# A minibinder against a Thermomonosporaceae 2'-5' RNA ligase family protein

Target sequence: MELGLMLPMPADLSEPIERFRARHPHWASRPMRSRPHLSIKGGAGLSDDPACLDLLRRITARTAPFEVRLGDLAVFPGEDRVLHLRVESPGWTRLHRTLVDTIARHTNAEMHPLEIAGWIPHVTVLRLTAEALEQRERVFAEAHRTGLPANTSFTARSLSMQHLDAVADWWKPVHTFDLGGPA

Starting binder sequence: FDYGGDFYVPTDDLIFYFEKRVQKSLNIINDPGVSAAKVKTEIKQLKQQYDILKDYVRRNRKFLTDEQKEKFQKILDDMEEYYEELKELYKEKQ

Folding the sequences together gives this model.
């Protein structure tokens, strides 16, 4: 079972991103497999076994809700040309590190290099074609006109475990853990 | 793992990570007191890390500078060498 952890976004922030995706399918190099979200942990060491769920519950019980600040629109270098909103969130950084360290100790699993080698938190908007990247000023102007939630914030209040449904080719929620909730 | 394309690490930070990762293997090779169990675990983990990096380099080759390609190739070569050395060390400790 392929799993991952993410922080849900409020609908008023995710809906403009979904609208932008729907308006500009010709700018996407491949289809998205999830709603807009803020990932925080890859699947290494995760399972839906009671021991893992209890571990996540204990982590989230001692983690207060925290601010997620969305920054500017940008594109990562590399093969995927990821158009994204930057994230600044000390709370994300602390929770990510806690998840990685705690799960590695509990499971003896080796974490994926990409989640520990300096993972930059972000909200993915699209993966651009090379042609769209060449027009990046136009792409950014359209994102602004559509009202993408650059330079705003929300409170992260829960941790969501997601499962990749291989038939649908889509990430679906399977468990939710309230930050600051009961242990 | 690729959760909707959500991983991003700058290439030079990834190079730095893997340089440290192969140093861990070398430290195990050079530790005269290391247990056979720790050596066996390292053999398994180094193979997994090698497969991840080899696939990453293959898929990203056209976006790497020549310098980055050379650094990744040295890391892969070191992983192959240390993998063989760890297997020999495991035999000696049995």

All structures, and all judgments of whether a change helps, harms or preserves binding, are computed rather than measured.

## The binder's N-terminal loop

V9A trims a loop valine that rests against target L114, A117 and G118. Introduced into the binder, it gives a greatly improved predicted affinity and becomes the working design. The alanine touches only target A117, while binder Y3 now reaches target H112 and L114. The smaller side chain probably lets the loop settle more comfortably.

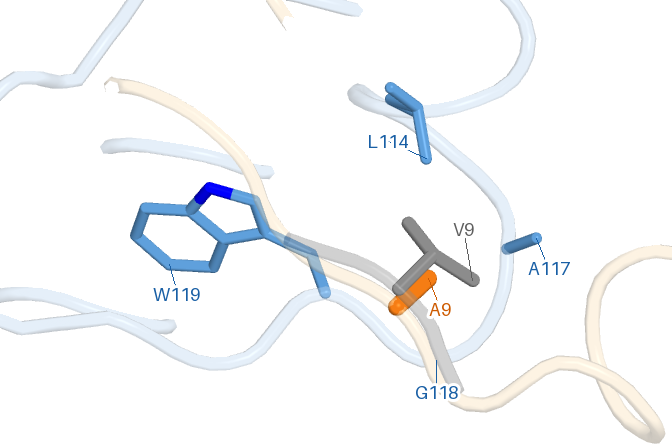
V9A, with the old side chain gray, the new one orange, and target L114, A117, G118 and W119 blue. These views use one predicted model apiece and draw its polar contacts as dashes; a bond that most other predictions lack is treated as absent in the text.

A9G removes the remaining methyl, which touches target A117. If it is made, the binder is predicted to bind far worse. Glycine holds no lasting contact, and binder D6 loses its hydrogen bond to target H37. Alanine stays, apparently offering some packing without valine's bulk or glycine's flexibility.

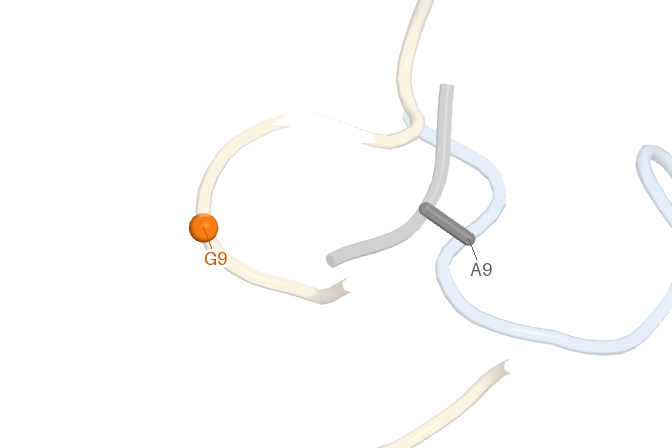
A9G, with the old binder laid onto the new pose and no target residue near enough to draw.

Y8I replaces a ring lying against target F76 and I120, and D13N neutralizes a helix 1 aspartate beside target A117 and G118. Together they make predicted binding much weaker. Binder I8 keeps the tyrosine's partners and N13 hydrogen-bonds to the target A117 backbone, but the loop loses hydrogen bonds to target T124 and H37. A branched residue may distort the loop, though neither substitution is isolated.

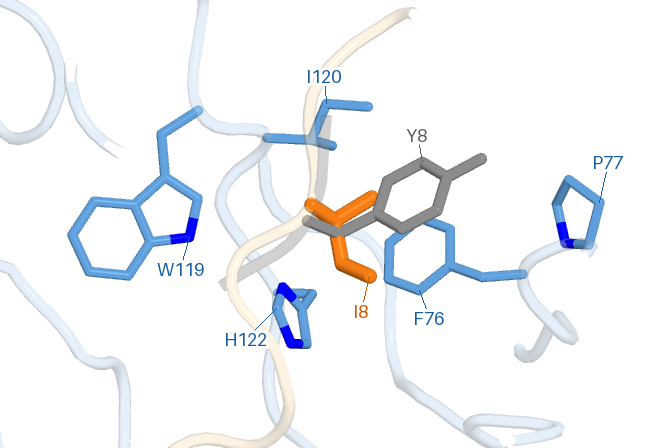
Y8I beside target F76, P77, W119, I120 and H122.

## Flanking loops and helices

T65S changes a loop threonine that has no steady hold on the target. Relative to the working design, the variant is predicted to be a poorer binder. Serine makes no lasting contact either, and binder F1 leaves target G4, S39 and G42. Nothing local explains the result.

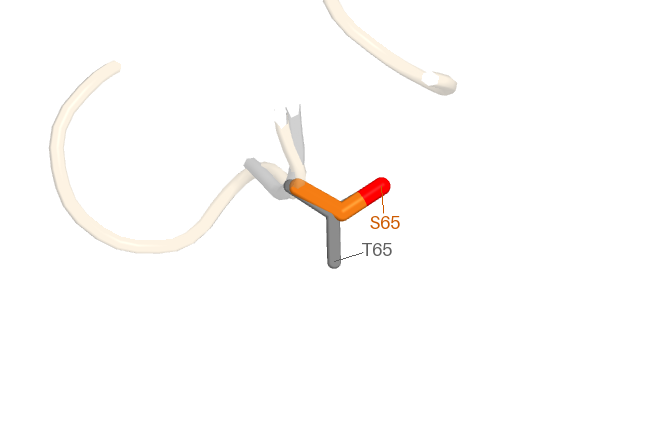
T65S, with no target residue near enough to draw.

Y3L removes a ring touching target H112, L114 and E115, while D13I replaces the aspartate next to target A117 and G118. Introduced together, they severely compromise predicted affinity. The binder can no longer be placed reliably, so new contacts cannot be read. Losing the aromatic packing, the carboxylate or both could be responsible.

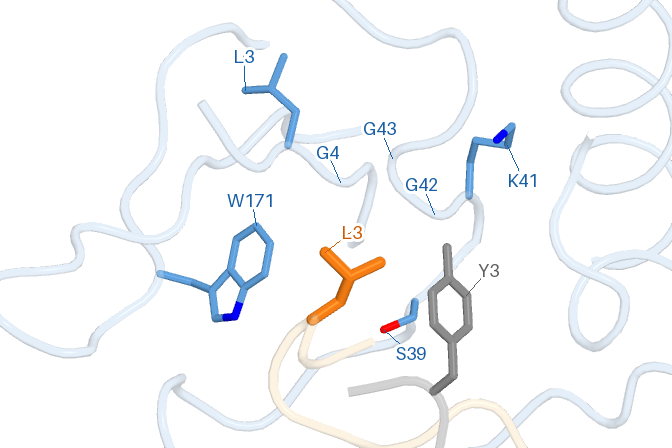
Y3L laid onto the earlier design's pose, with target L3, G4, S39, K41, G42, G43 and W171.

Q45E alters a helix 2 glutamine that hydrogen-bonds to the target N108 backbone and leans on target E110. With this change, the binder is expected to bind worse. The hydrogen bond disappears and the new carboxylate sits close to target E110, where repulsion is a likely cost.

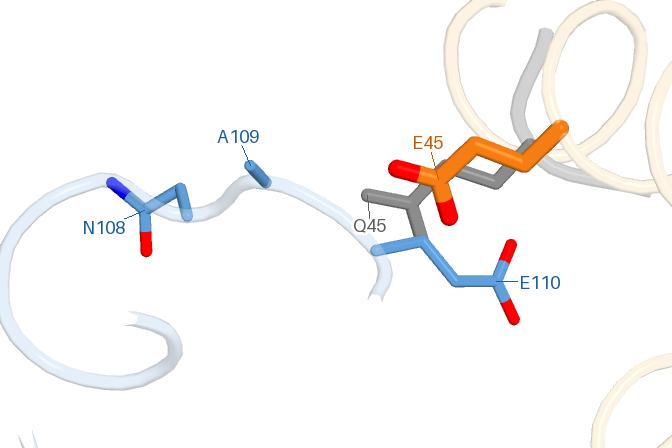
Q45E beside target N108, A109 and E110.

F16V changes a helix 1 residue with no steady target contact, and N60Q lengthens a helix 2 amide that only grazes target G78 and E79. The pair makes predicted binding stronger, and both join A9 in the working design. Binder V16 remains off the interface, while Q60 lies against target E79 and hydrogen-bonds to its backbone. Extra reach is a plausible explanation, but F16V may also contribute.

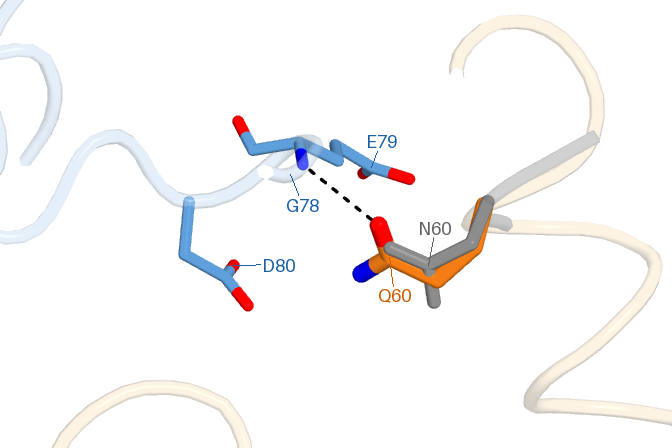
N60Q beside target G78, E79 and D80.

R21E reverses a helix 1 charge paired with target E110, and F63P replaces a helix 2 ring resting on target G78 and E79. Compared with the working design, this is a far poorer binder in the prediction. It docks differently, with binder E21 salt-bridged to target R86 and P63 disengaged. Charge repulsion and a helix-disrupting proline could each undermine the original arrangement.

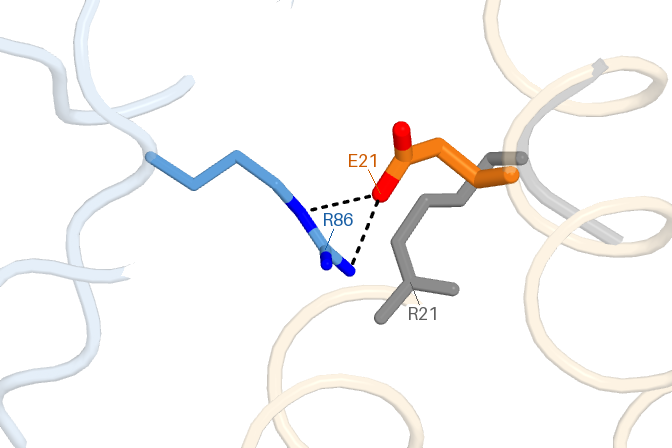
R21E near target R86, with the old binder laid onto the new pose.

## The loop against the target's strands

G5A, A9V and Q45N come together. Binder G5 hydrogen-bonds through its backbone to target H122 and T124, A9 touches target A117, and Q45 bonds to the target N108 backbone. The combination gives a sharply reduced predicted affinity. Binder A5 keeps the backbone bonds and N45 bonds to target E110, but V9 spreads across target L114, A117, G118 and W119 as binder F7 leaves target S39, I40 and K41. Crowding by valine would fit the earlier V9A result, although the other substitutions may share the cost.

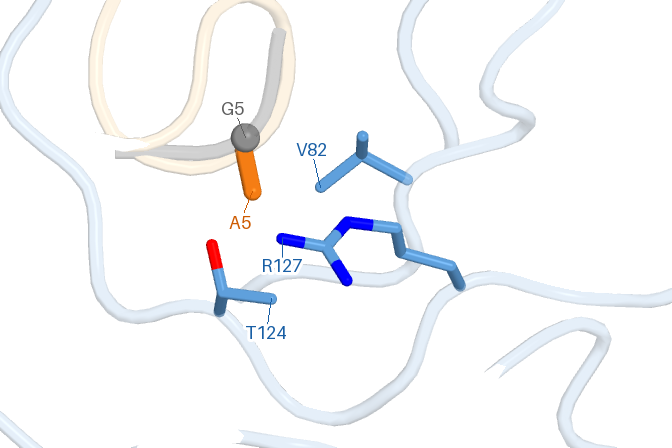
G5A beside target V82, T124 and R127.

The next variant combines D2R, Y8F and R59K. Binder D2 forms salt bridges with target R30 and R127, Y8 lies against target F76 and I120, and R59 skims target E79 and D80. If all are made, the binder is predicted to bind much worse. Binder K59 gains a salt bridge to target D80 and F8 keeps its backbone bond to target I120, but R2 barely engages and the loop's bonds to target T124 and H37 disappear. Reversing a charge beside arginines looks costly, though the missing hydroxyl may also matter.

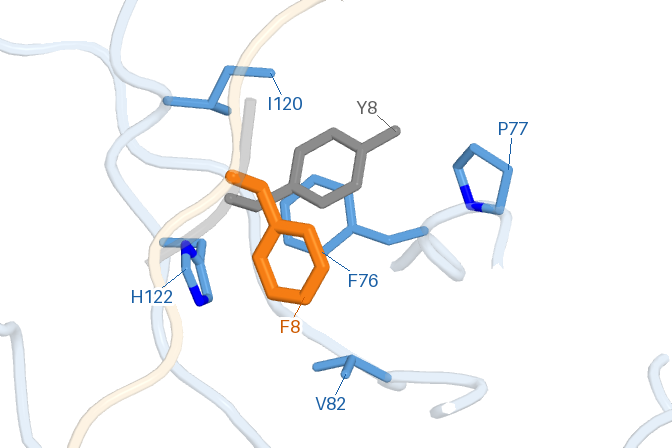
Y8F beside target F76, P77, V82, I120 and H122.

F7V, Y8E and Q60S replace, respectively, a ring nestled among target S39 to G42, L114, E115 and W119, the tyrosine on target F76 and I120, and the amide on target E79. They make modelled binding far weaker. None of the new residues holds a contact, the binder shifts, and hydrogen bonds to target H37, H122 and T124 are lost. The adjacent aromatics probably anchor the loop, but their effects cannot be separated from Q60S.

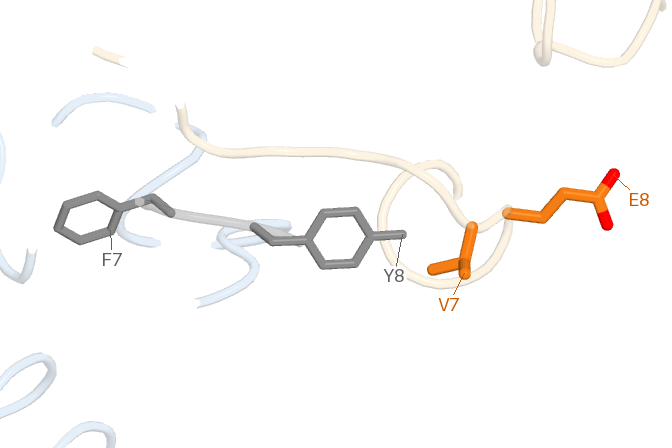
F7V and Y8E, with the old binder laid onto the new pose and no target residue near enough to draw.

Y8V alone changes the tyrosine that contacts target F76 and pairs backbone to backbone with target I120. Relative to the working design, it yields a much poorer predicted binder. Valine still touches target I120 but loses both F76 and the backbone pairing, and the loop's hydrogen bonds rearrange. The tyrosine seems to keep this whole segment in register.

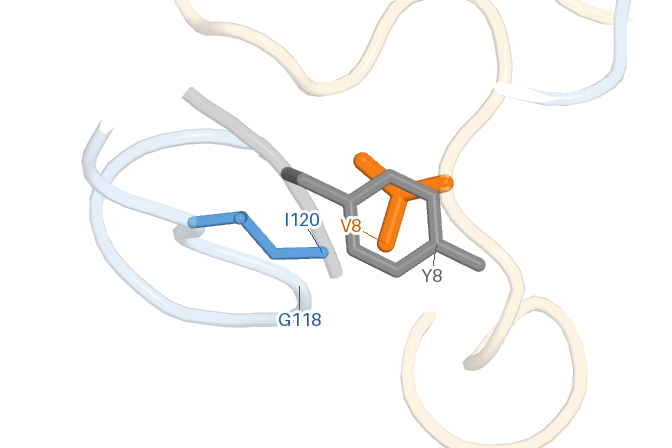
Y8V near target G118 and I120, with the old binder laid onto the new pose.

## Around target N108 to E115

F18I replaces a helix 1 ring on target P113, and R59Y replaces the arginine brushing target E79 and D80. Introduced into the binder, they leave predicted affinity badly compromised. No reliable binding arrangement emerges, so contacts cannot assign the cause. Aromatic rings often stack well on proline, and isoleucine may be a poor substitute.

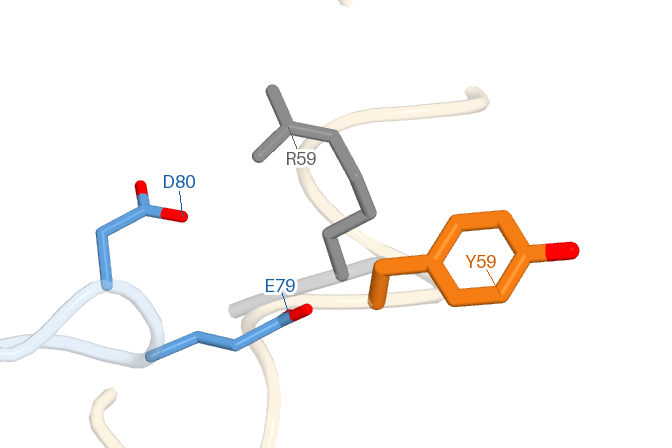
R59Y laid onto the earlier design's pose, with target E79 and D80.

R21Y removes the arginine salt-bridged to target E110. If it is made, the binder is expected to bind less well. Tyrosine only grazes that glutamate, and binder Q45 moves its hydrogen bond from target N108 to E110. A neutral ring apparently cannot replace the charge pairing.

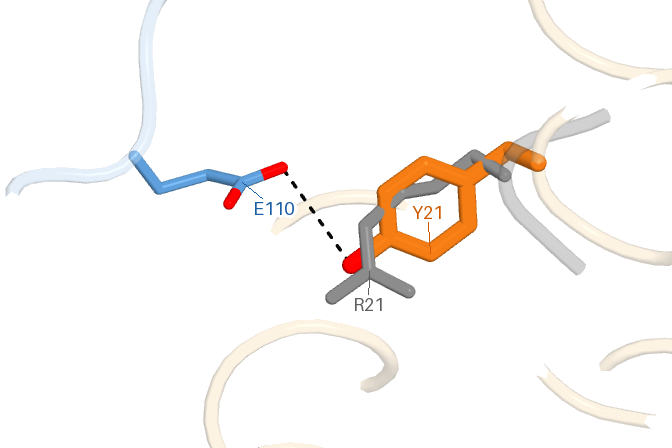
R21Y beside target E110.

Y3N, G4Y and T41L come together. Binder Y3 rests on target H112 and L114, G4 lightly touches target D80, V82 and R127, and T41 in helix 2 has no steady partner. The substitutions make predicted binding stronger, and all enter the working design.

Binder Y4 takes over the packing on target H112 and L114 and hydrogen-bonds to target E115 and the G43 and A44 backbone. Binder N3 bonds to target E2 and L3, while L41 meets target N108. The tyrosine seems better placed one position along, where its polar and aromatic character are both used, though no substitution can take sole credit.

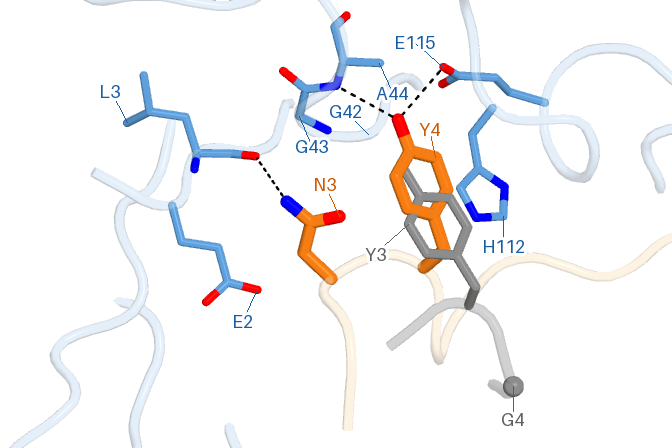
G4Y and Y3N, with the old binder laid onto the new pose, among target E2, L3, G42, G43, A44, H112 and E115.

Q49G deletes a helix 2 side chain lying against target E110 and P113. Against the updated working design, this is predicted to be a poorer binder. Glycine holds neither contact, although binder Y17 gains a hydrogen bond to target E110. Lost packing and a less stable helix are both plausible costs.

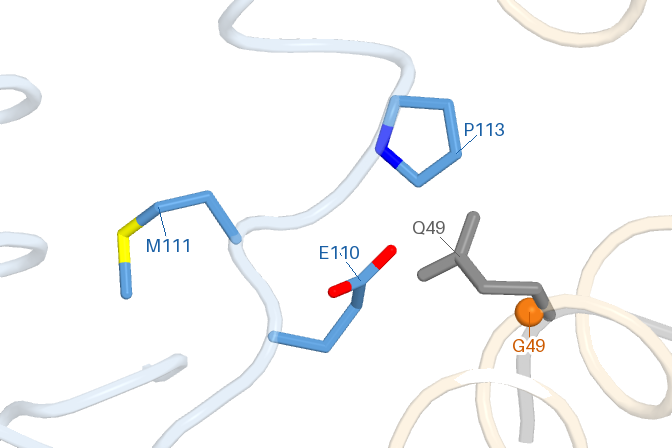
Q49G beside target E110, M111 and P113.

F18M exchanges the ring on target P113 for a flexible chain. Introduced alone, it gives a lower predicted affinity. Methionine still touches the proline, but binder Y4 loses its bonds to the target G43 and A44 backbone. A flat ring may seat the helix better, though the link to the loop is unclear.

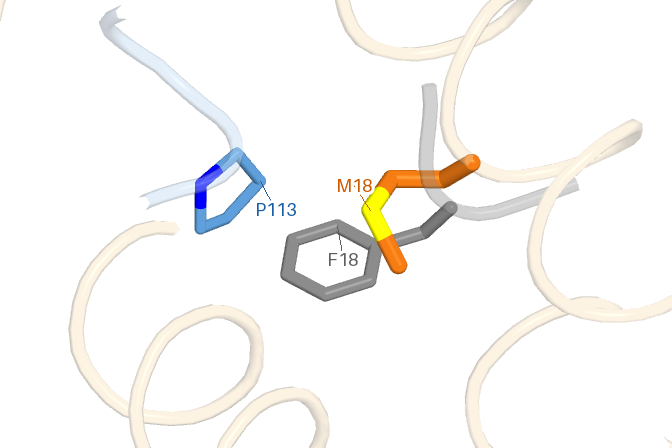
F18M beside target P113.

## The whole interface

The best design overall carries V9A, F16V, N60Q, Y3N, G4Y and T41L. Its interface is confidently modelled, and it is predicted to bind far better than the start.

Final binder sequence: FDNYGDFYAPTDDLIVYFEKRVQKSLNIINDPGVSAAKVKLEIKQLKQQYDILKDYVRRQRKFLTDEQKEKFQKILDDMEEYYEELKELYKEKQ

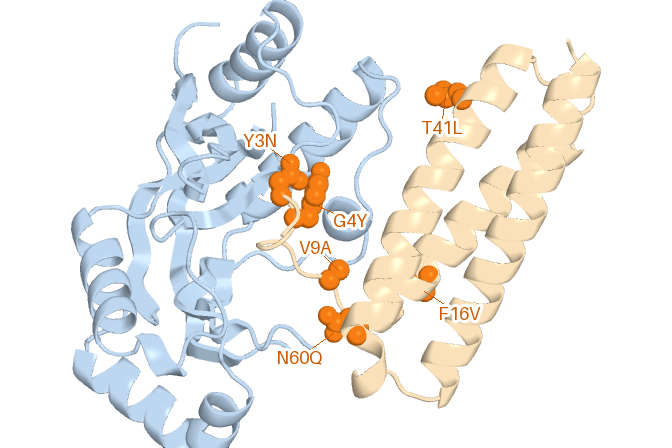
The final complex, with the target pale blue, the binder pale orange and side chains that differ from the start as orange spheres.

## What this target wants from a binder

The predictions favor a closely fitted N-terminal loop, with tyrosine at binder position 4, phenylalanine at 7, tyrosine at 8 and alanine, rather than valine or glycine, at 9. Among these, binder G5 and D6 supply polar contacts to target H37, H122, T124 and R127. The bond from binder D6 to target H37 is missing in several of the poorest variants.

On the binder's helices, they favor an aromatic at 18 against target P113, a positive charge at 21 facing target E110, and neutral glutamines at 45 and 49. Binder N3, Y4, V16, L41 and Q60 are supported only in combination, as is keeping F7.

They disfavor a negative charge near target E110, branched aliphatic residues at binder position 8, and glycine at 9 or 49, where a side chain provides packing.